The target is a DUF6197 family protein from Mycobacterium marinum, possibly a single domain of it.

Target sequence: MSENTAADVLQALSLAREFLGRQPELPKGEAFKWINHWPCLCIVAAITAVSPTSRIRDGALDATRRALPRRFSRIEDYNDQATISEARELLQRAKDHALAVRVA

Starting nanobody, numbered sequentially along the chain: QVQLVETGGGLVQPGGSLKLSCAASGSISGDYLLGWYRQAPGKQRELVATMFGSLPLNSEDSVKGRFTISRDNAKNTVYLQMNSLKPEDTAVYYCNADRIVSPRGNYWGQGTQVTVSS

Structure prediction before any mutation:
Amino acid sequence: MSENTAADVLQALSLAREFLGRQPELPKGEAFKWINHWPCLCIVAAITAVSPTSRIRDGALDATRRALPRRFSRIEDYNDQATISEARELLQRAKDHALAVRVA
Amino acid sequence: QVQLVETGGGLVQPGGSLKLSCAASGSISGDYLLGWYRQAPGKQRELVATMFGSLPLNSEDSVKGRFTISRDNAKNTVYLQMNSLKPEDTAVYYCNADRIVSPRGNYWGQGTQVTVSS
Repeated sequence: MSENTAADVLQALSLAREFLGRQPELPKGEAFKWINHWPCLCIVAAITAVSPTSRIRDGALDATRRALPRRFSRIEDYNDQATISEARELLQRAKDHALAVRVA
Repeated sequence: QVQLVETGGGLVQPGGSLKLSCAASGSISGDYLLGWYRQAPGKQRELVATMFGSLPLNSEDSVKGRFTISRDNAKNTVYLQMNSLKPEDTAVYYCNADRIVSPRGNYWGQGTQVTVSS
């Protein structure tokens, strides 16, 4: 992953993490749901929304997938069992993984 | 600091269309949560449509399929296309831009009146 792409992936993960922090809960089994008049996004949809290109989106999703607890292979499965706090922690770990790859 | 100015409101017959514009005096980038709200007489302000980054986040059920939010980054402008207008859509419509990474990055326009009447 190029240095410019890595920085854009970190930015996408940061924006997704901040957006999730503003919503009351994660939608389960769907990408988007109005909850208490707030437009709630699942983890994958939040990353997609803030990613300016498919290359950046795929990099951010890949970093997120690598940060999953070992019992999960898909972000969507984790999303459906996670709280907002847990999803934000996942995205922070994804940022840490993406930064470590850049340095290496 | 961002100033938002709504235009495009007016009087329209039921079934008609309007396109609202919200011009920003400062840059609104992809890290803004953009929204259109409305407030009818005697009612609380309600969110109508929202957009985060490049993704329109579908309108609320009351306007679903009739209203579409969009943006033109070159013109630093947010739009609300309103179709199949009904008398219950009569309200003052407000533009909002909320930079989610900044606690002081939440900006509101003055509003534009939309009146749907036969």

Every structure and binding effect described here is computed, not measured in a laboratory.

## L55N and D98W

Is the nanobody carrying L55N in CDR2 and D98W in CDR3 a weaker or stronger partner for the target? Weaker, the prediction says. Neither this variant nor the start can be placed reliably on the target, so contacts offer no explanation. The start remains the working design.

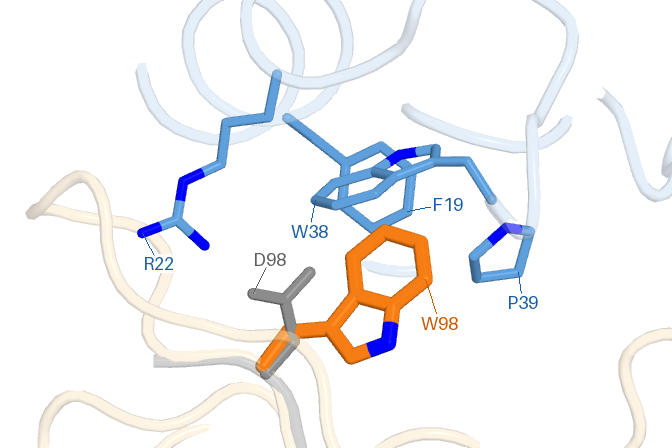
D98W near target F19, R22, W38 and P39, with the old binder overlaid on the new pose, the old side chain gray, the new one orange and target residues blue. Only one of the repeated predictions is pictured each time, with dashes for its possible hydrogen bonds; the text follows the consensus of the predictions, so the two can differ.

## F52S

Is there any binding benefit from F52S in CDR2? None; it is a predicted liability. Trading an aromatic ring for a small hydroxyl group may remove useful nonpolar surface, but the binding arrangement is too uncertain to tell.

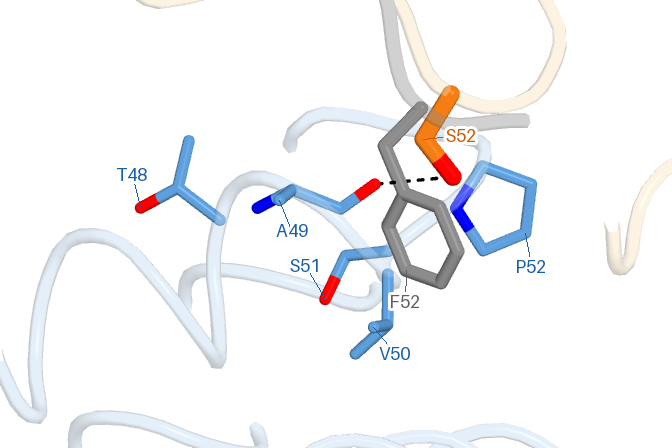
F52S near target A49, V50 and P52, with the old binder overlaid on the new pose.

## F52L, L55S and D98N

If built, would a variant with F52L, L55S and D98N beat the working design? Probably not; it is expected to fall short. Two hydrophobic side chains shrink and a charge disappears, with no dependable contacts to show which matters.

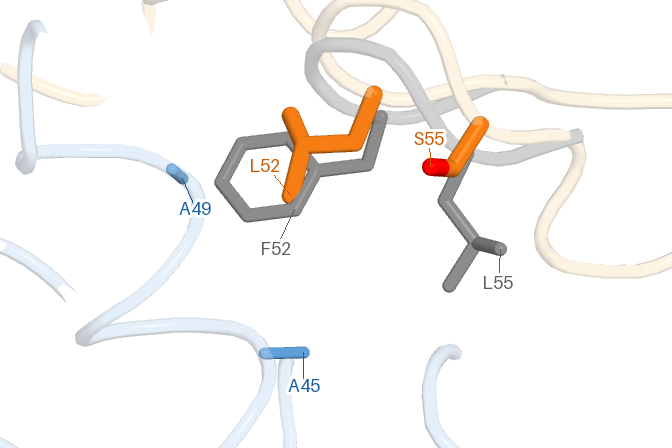
F52L and L55S near target A45 and A49, with the old binder overlaid on the new pose.

## S59L

Does binding survive S59L in CDR2 intact? Yes, it is predicted to be about the same. A larger, oily side chain here does not settle the nanobody's placement, and the swap is not kept.

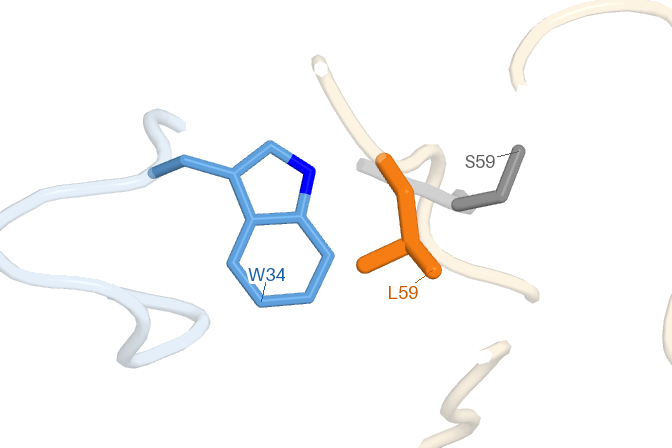
S59L beside target W34.

## F52I, L55S and S59V

Should F52I with L55S and S59V be considered a gain-of-binding variant? No, it loses predicted binding. The interface remains undefined, so none of these CDR2 swaps can be singled out.

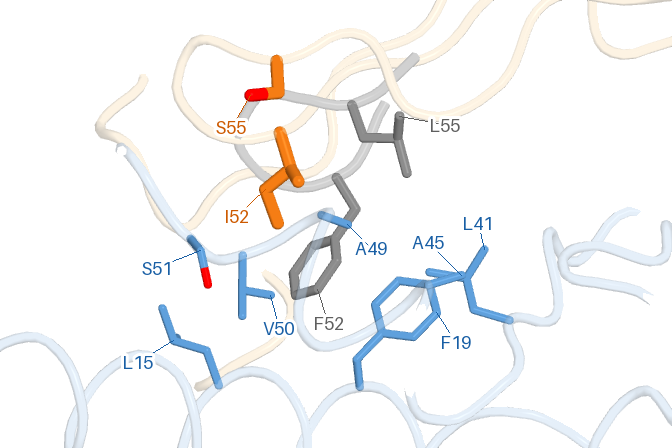
F52I and L55S near target F19, L41, A49 and V50.

## L57I and S59V

Could you check whether L57I with S59V gives the target a stronger partner? No, a weaker one is predicted. Both CDR2 swaps introduce branching next to the backbone, but no trustworthy structure links that to the loss.

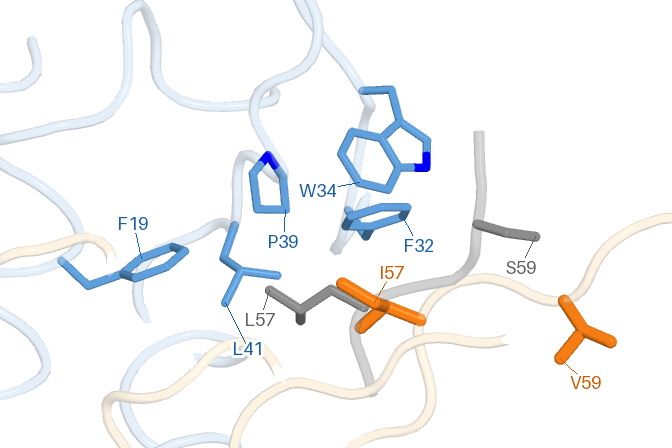
L57I and S59V near target F32, W34, P39 and L41.

## S59I and D98S

Is the variant with S59I and D98S a weaker or stronger partner? Weaker, as modelled. Its placement is also uncertain, leaving the cause unknown and the start still the working design.

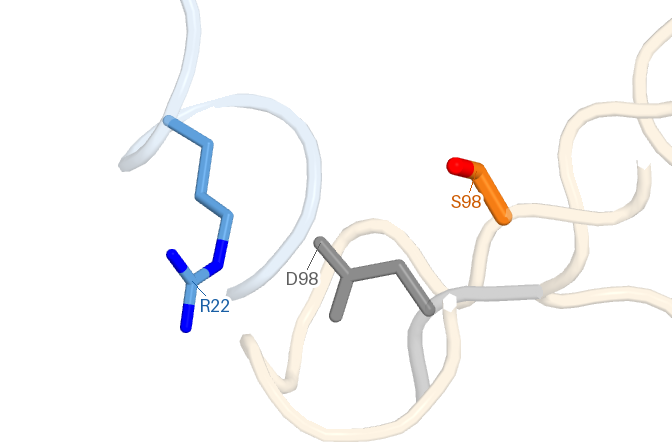
D98S beside target R22.

## S54Q and S59K

Does binding benefit from S54Q and S59K in CDR2? Yes, with a large predicted gain, and this becomes the working design. The nanobody now sits in a well-defined position. Its Q54 makes a backbone-to-backbone hydrogen bond with target A49, and its K59 lies against target W34. Lysine's long chain suits a tryptophan ring, although this variant alone cannot divide the credit.

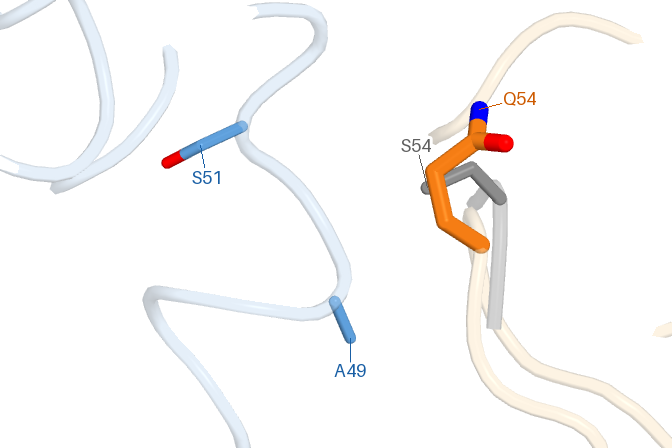
S54Q beside target A49 and S51.

## T50G, F52G and D98E

Would a variant with T50G, F52G and D98E outdo the working design? Probably not; it is predicted to fall far short, and its placement becomes uncertain. Before the swaps, binder T50 meets target W34, binder F52 covers target F19, A49 and V50, and binder D98 forms a salt bridge with target R22. Two glycines plausibly hollow out the interface and loosen CDR2, though the longer acid may also contribute.

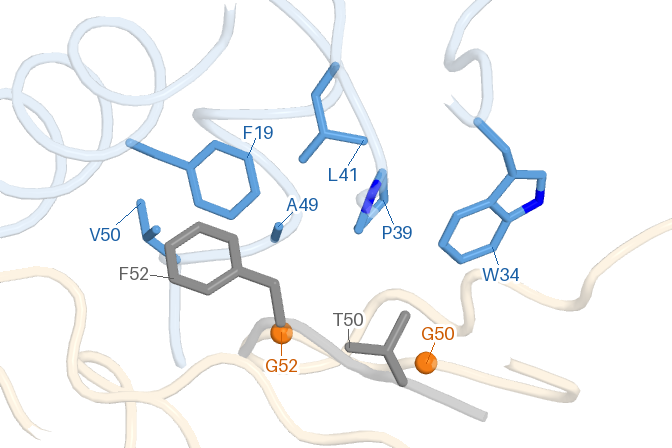
F52G and T50G near target F19, W34, A49 and V50.

## G30L

Does binding survive G30L in CDR1 intact? Yes, and it is predicted to improve, so L30 joins the working design. Glycine only grazes target V50, whereas leucine rests against both V50 and P52. Covering this nonpolar patch probably explains the gain. It comes even though binder I100 loses touch with target R22 and W38, and binder R104 moves against the like-charged target R22.

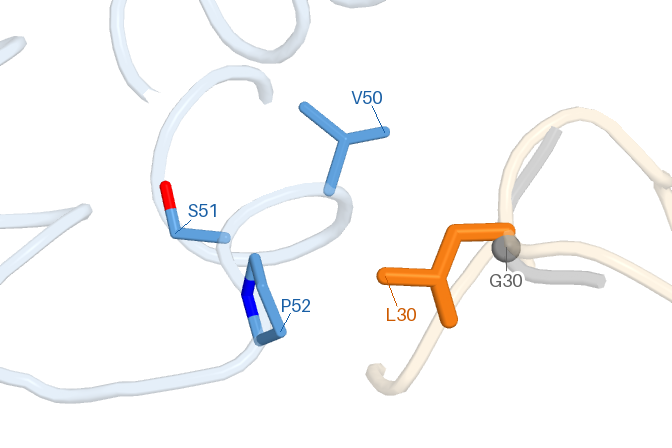
G30L beside target V50, S51 and P52.

## L30F, D31G and L57V

Do L30F, D31G and L57V together make a gain-of-binding variant? No, modelled binding drops. Binder F30 keeps target P52 but loses V50, and binder G31 has less contact with target L15 than aspartate does. Binder V57 keeps target F32 and P39 and leans on W34, but loses L41 and a backbone hydrogen bond to W34. Any of these losses could outweigh the small gains elsewhere.

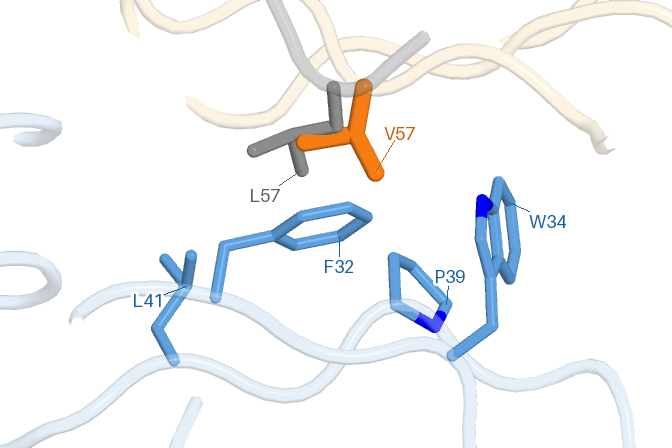
L57V among target F32, W34, P39 and L41.

## Q54S

Does reverting with Q54S give the target a stronger partner than the working design? No, an equivalent one is predicted, and Q54 stays. Serine keeps the backbone-to-backbone bond with target A49 and replaces glutamine's hydrogen bond to the target S51 backbone with one to the A49 backbone. Since glutamine is dispensable here, S59K probably supplied most of the earlier large gain.

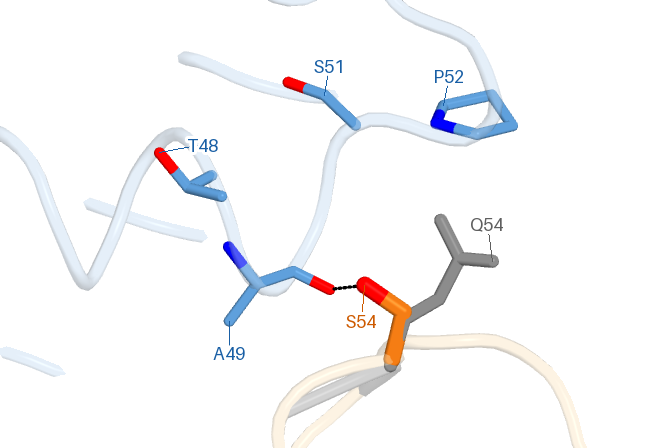
Q54S near target T48, A49, S51 and P52.

## L55M

Is the L55M variant a weaker or stronger partner? Neither, by prediction, so L55 stays. Leucine touches target L41, A45 and A49, while methionine exchanges L41 for T48. The two similarly sized hydrophobic side chains seem to serve this surface equally well.

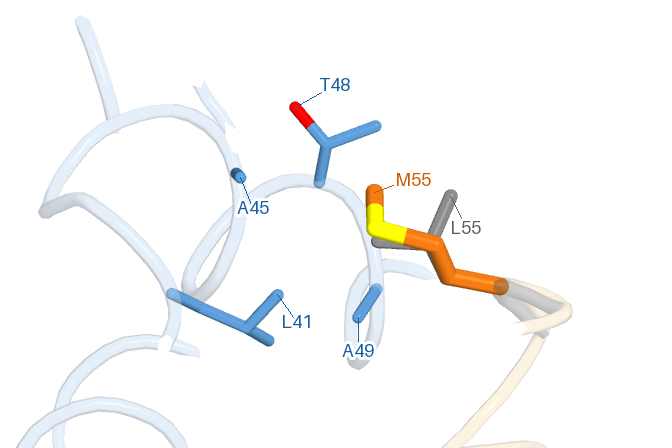
L55M among target L41, A45, T48 and A49.

## F52M, N58I and I100F

Is anything gained from F52M, N58I and I100F? Yes, there is a predicted benefit, and all three are kept. In CDR3, binder I100 touches target E18 and F19, while the broader phenylalanine also reaches L15 and R22. Binder I58 makes a backbone hydrogen bond with target W34, which asparagine only brushes. Binder M52 keeps target F19 but gives up A49 and V50. The ring's wider coverage of the target helix is a plausible cause, though no variant isolates it.

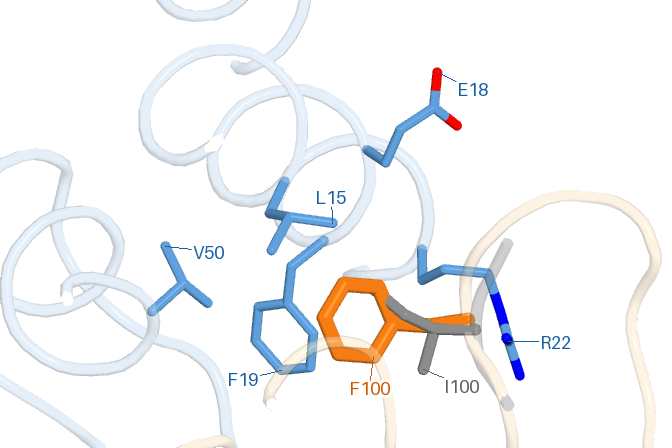
I100F against target L15, E18, F19 and R22.

## S29G, Q54N and D98L

If made, would a variant with S29G, Q54N and D98L beat the working design? Most likely yes, the prediction indicates, and it takes over. Binder position 29 has no stable target contact either way, and binder N54 keeps glutamine's bonds to the backbone of target A49 and S51. Binder L98 trades the salt bridge with target R22 for contact with W38, and binder K59 now also meets target H37. Shielding a tryptophan may be worth more than the charge pair, but the credit is shared.

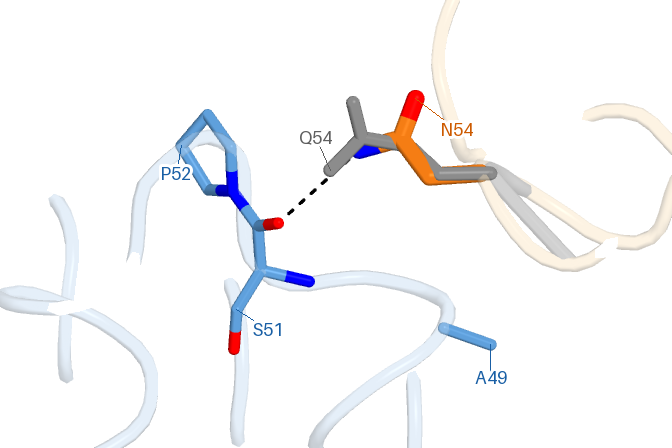
Q54N beside target A49, S51 and P52.

## D31T, L98F and R104L

Does binding come through D31T, L98F and R104L intact? No, it is predicted to weaken. Binder T31 fits closer to target L15, binder F98 still meets target W38, and binder L104 touches target R22 without arginine's like charge. These changes look harmless or helpful, so they explain little. Binder K59 does lose target H37, which binder L47 picks up, hinting at a shifted fit.

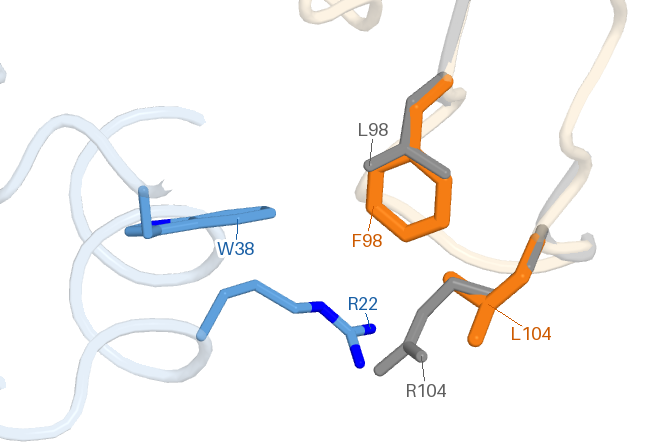
R104L and L98F beside target R22 and W38.

## D31Y and L33I

Should D31Y with L33I, both in CDR1, count as a gain-of-binding variant? No, it loses computed binding and is set aside. Binder Y31, despite its bulk, only skims target L15, as aspartate does. Binder I33 keeps target W38 but exchanges P39 for F19, so leucine's shape may fit this spot better.

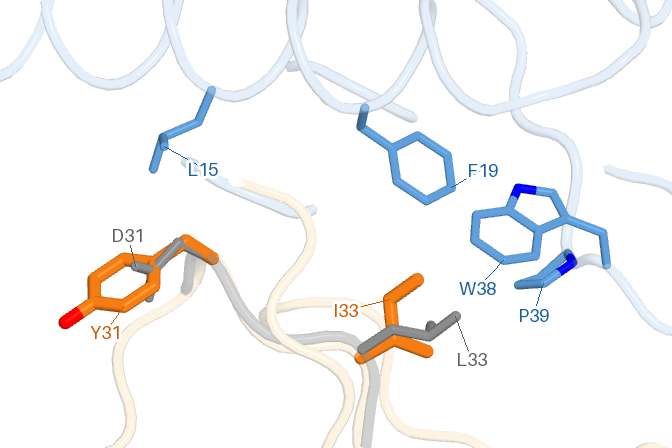
L33I and D31Y near target L15, F19, W38 and P39.

## What the predictions favor

The best design carries S29G, G30L, F52M, S54N, N58I, S59K, D98L and I100F, and is predicted to bind far better than the start, with a confidently modelled interface.

Final sequence: QVQLVETGGGLVQPGGSLKLSCAASGSIGLDYLLGWYRQAPGKQRELVATMMGNLPLIKEDSVKGRFTISRDNAKNTVYLQMNSLKPEDTAVYYCNALRFVSPRGNYWGQGTQVTVSS

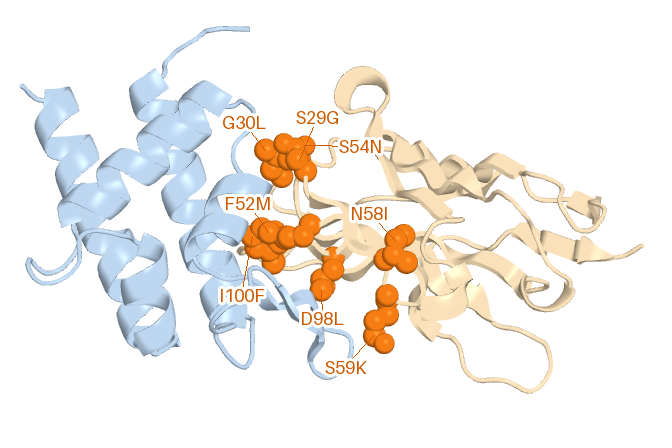
The final complex, with the target pale blue, the binder pale orange and side chains that differ from the start as orange spheres.

The predictions favor mainly hydrophobic coverage of two target surfaces. On the strands, binder L33, L47, T50, L57 and L98 together cover target F32, W34, W38 and P39. Lysine suits binder position 59, against target W34 and H37, whereas leucine there brings no gain.

On the helical side, the predictions favor an aromatic ring at binder position 100 across target L15, E18, F19 and R22, and leucine at binder position 30 on target V50 and P52. Binder position 52 suits a sizeable nonpolar side chain against target F19, and binder position 55 takes leucine or methionine against target A49. Binder position 54 bonds to target A49 through its backbone and accepts serine, glutamine or asparagine. A salt bridge to target R22 appears unnecessary.

The clearest thing to avoid is a tiny side chain at binder position 52. Polar residues at binder position 55, beta-branched ones at 33 or 57, and glycine at 50 also accompany predicted losses, though only alongside other swaps.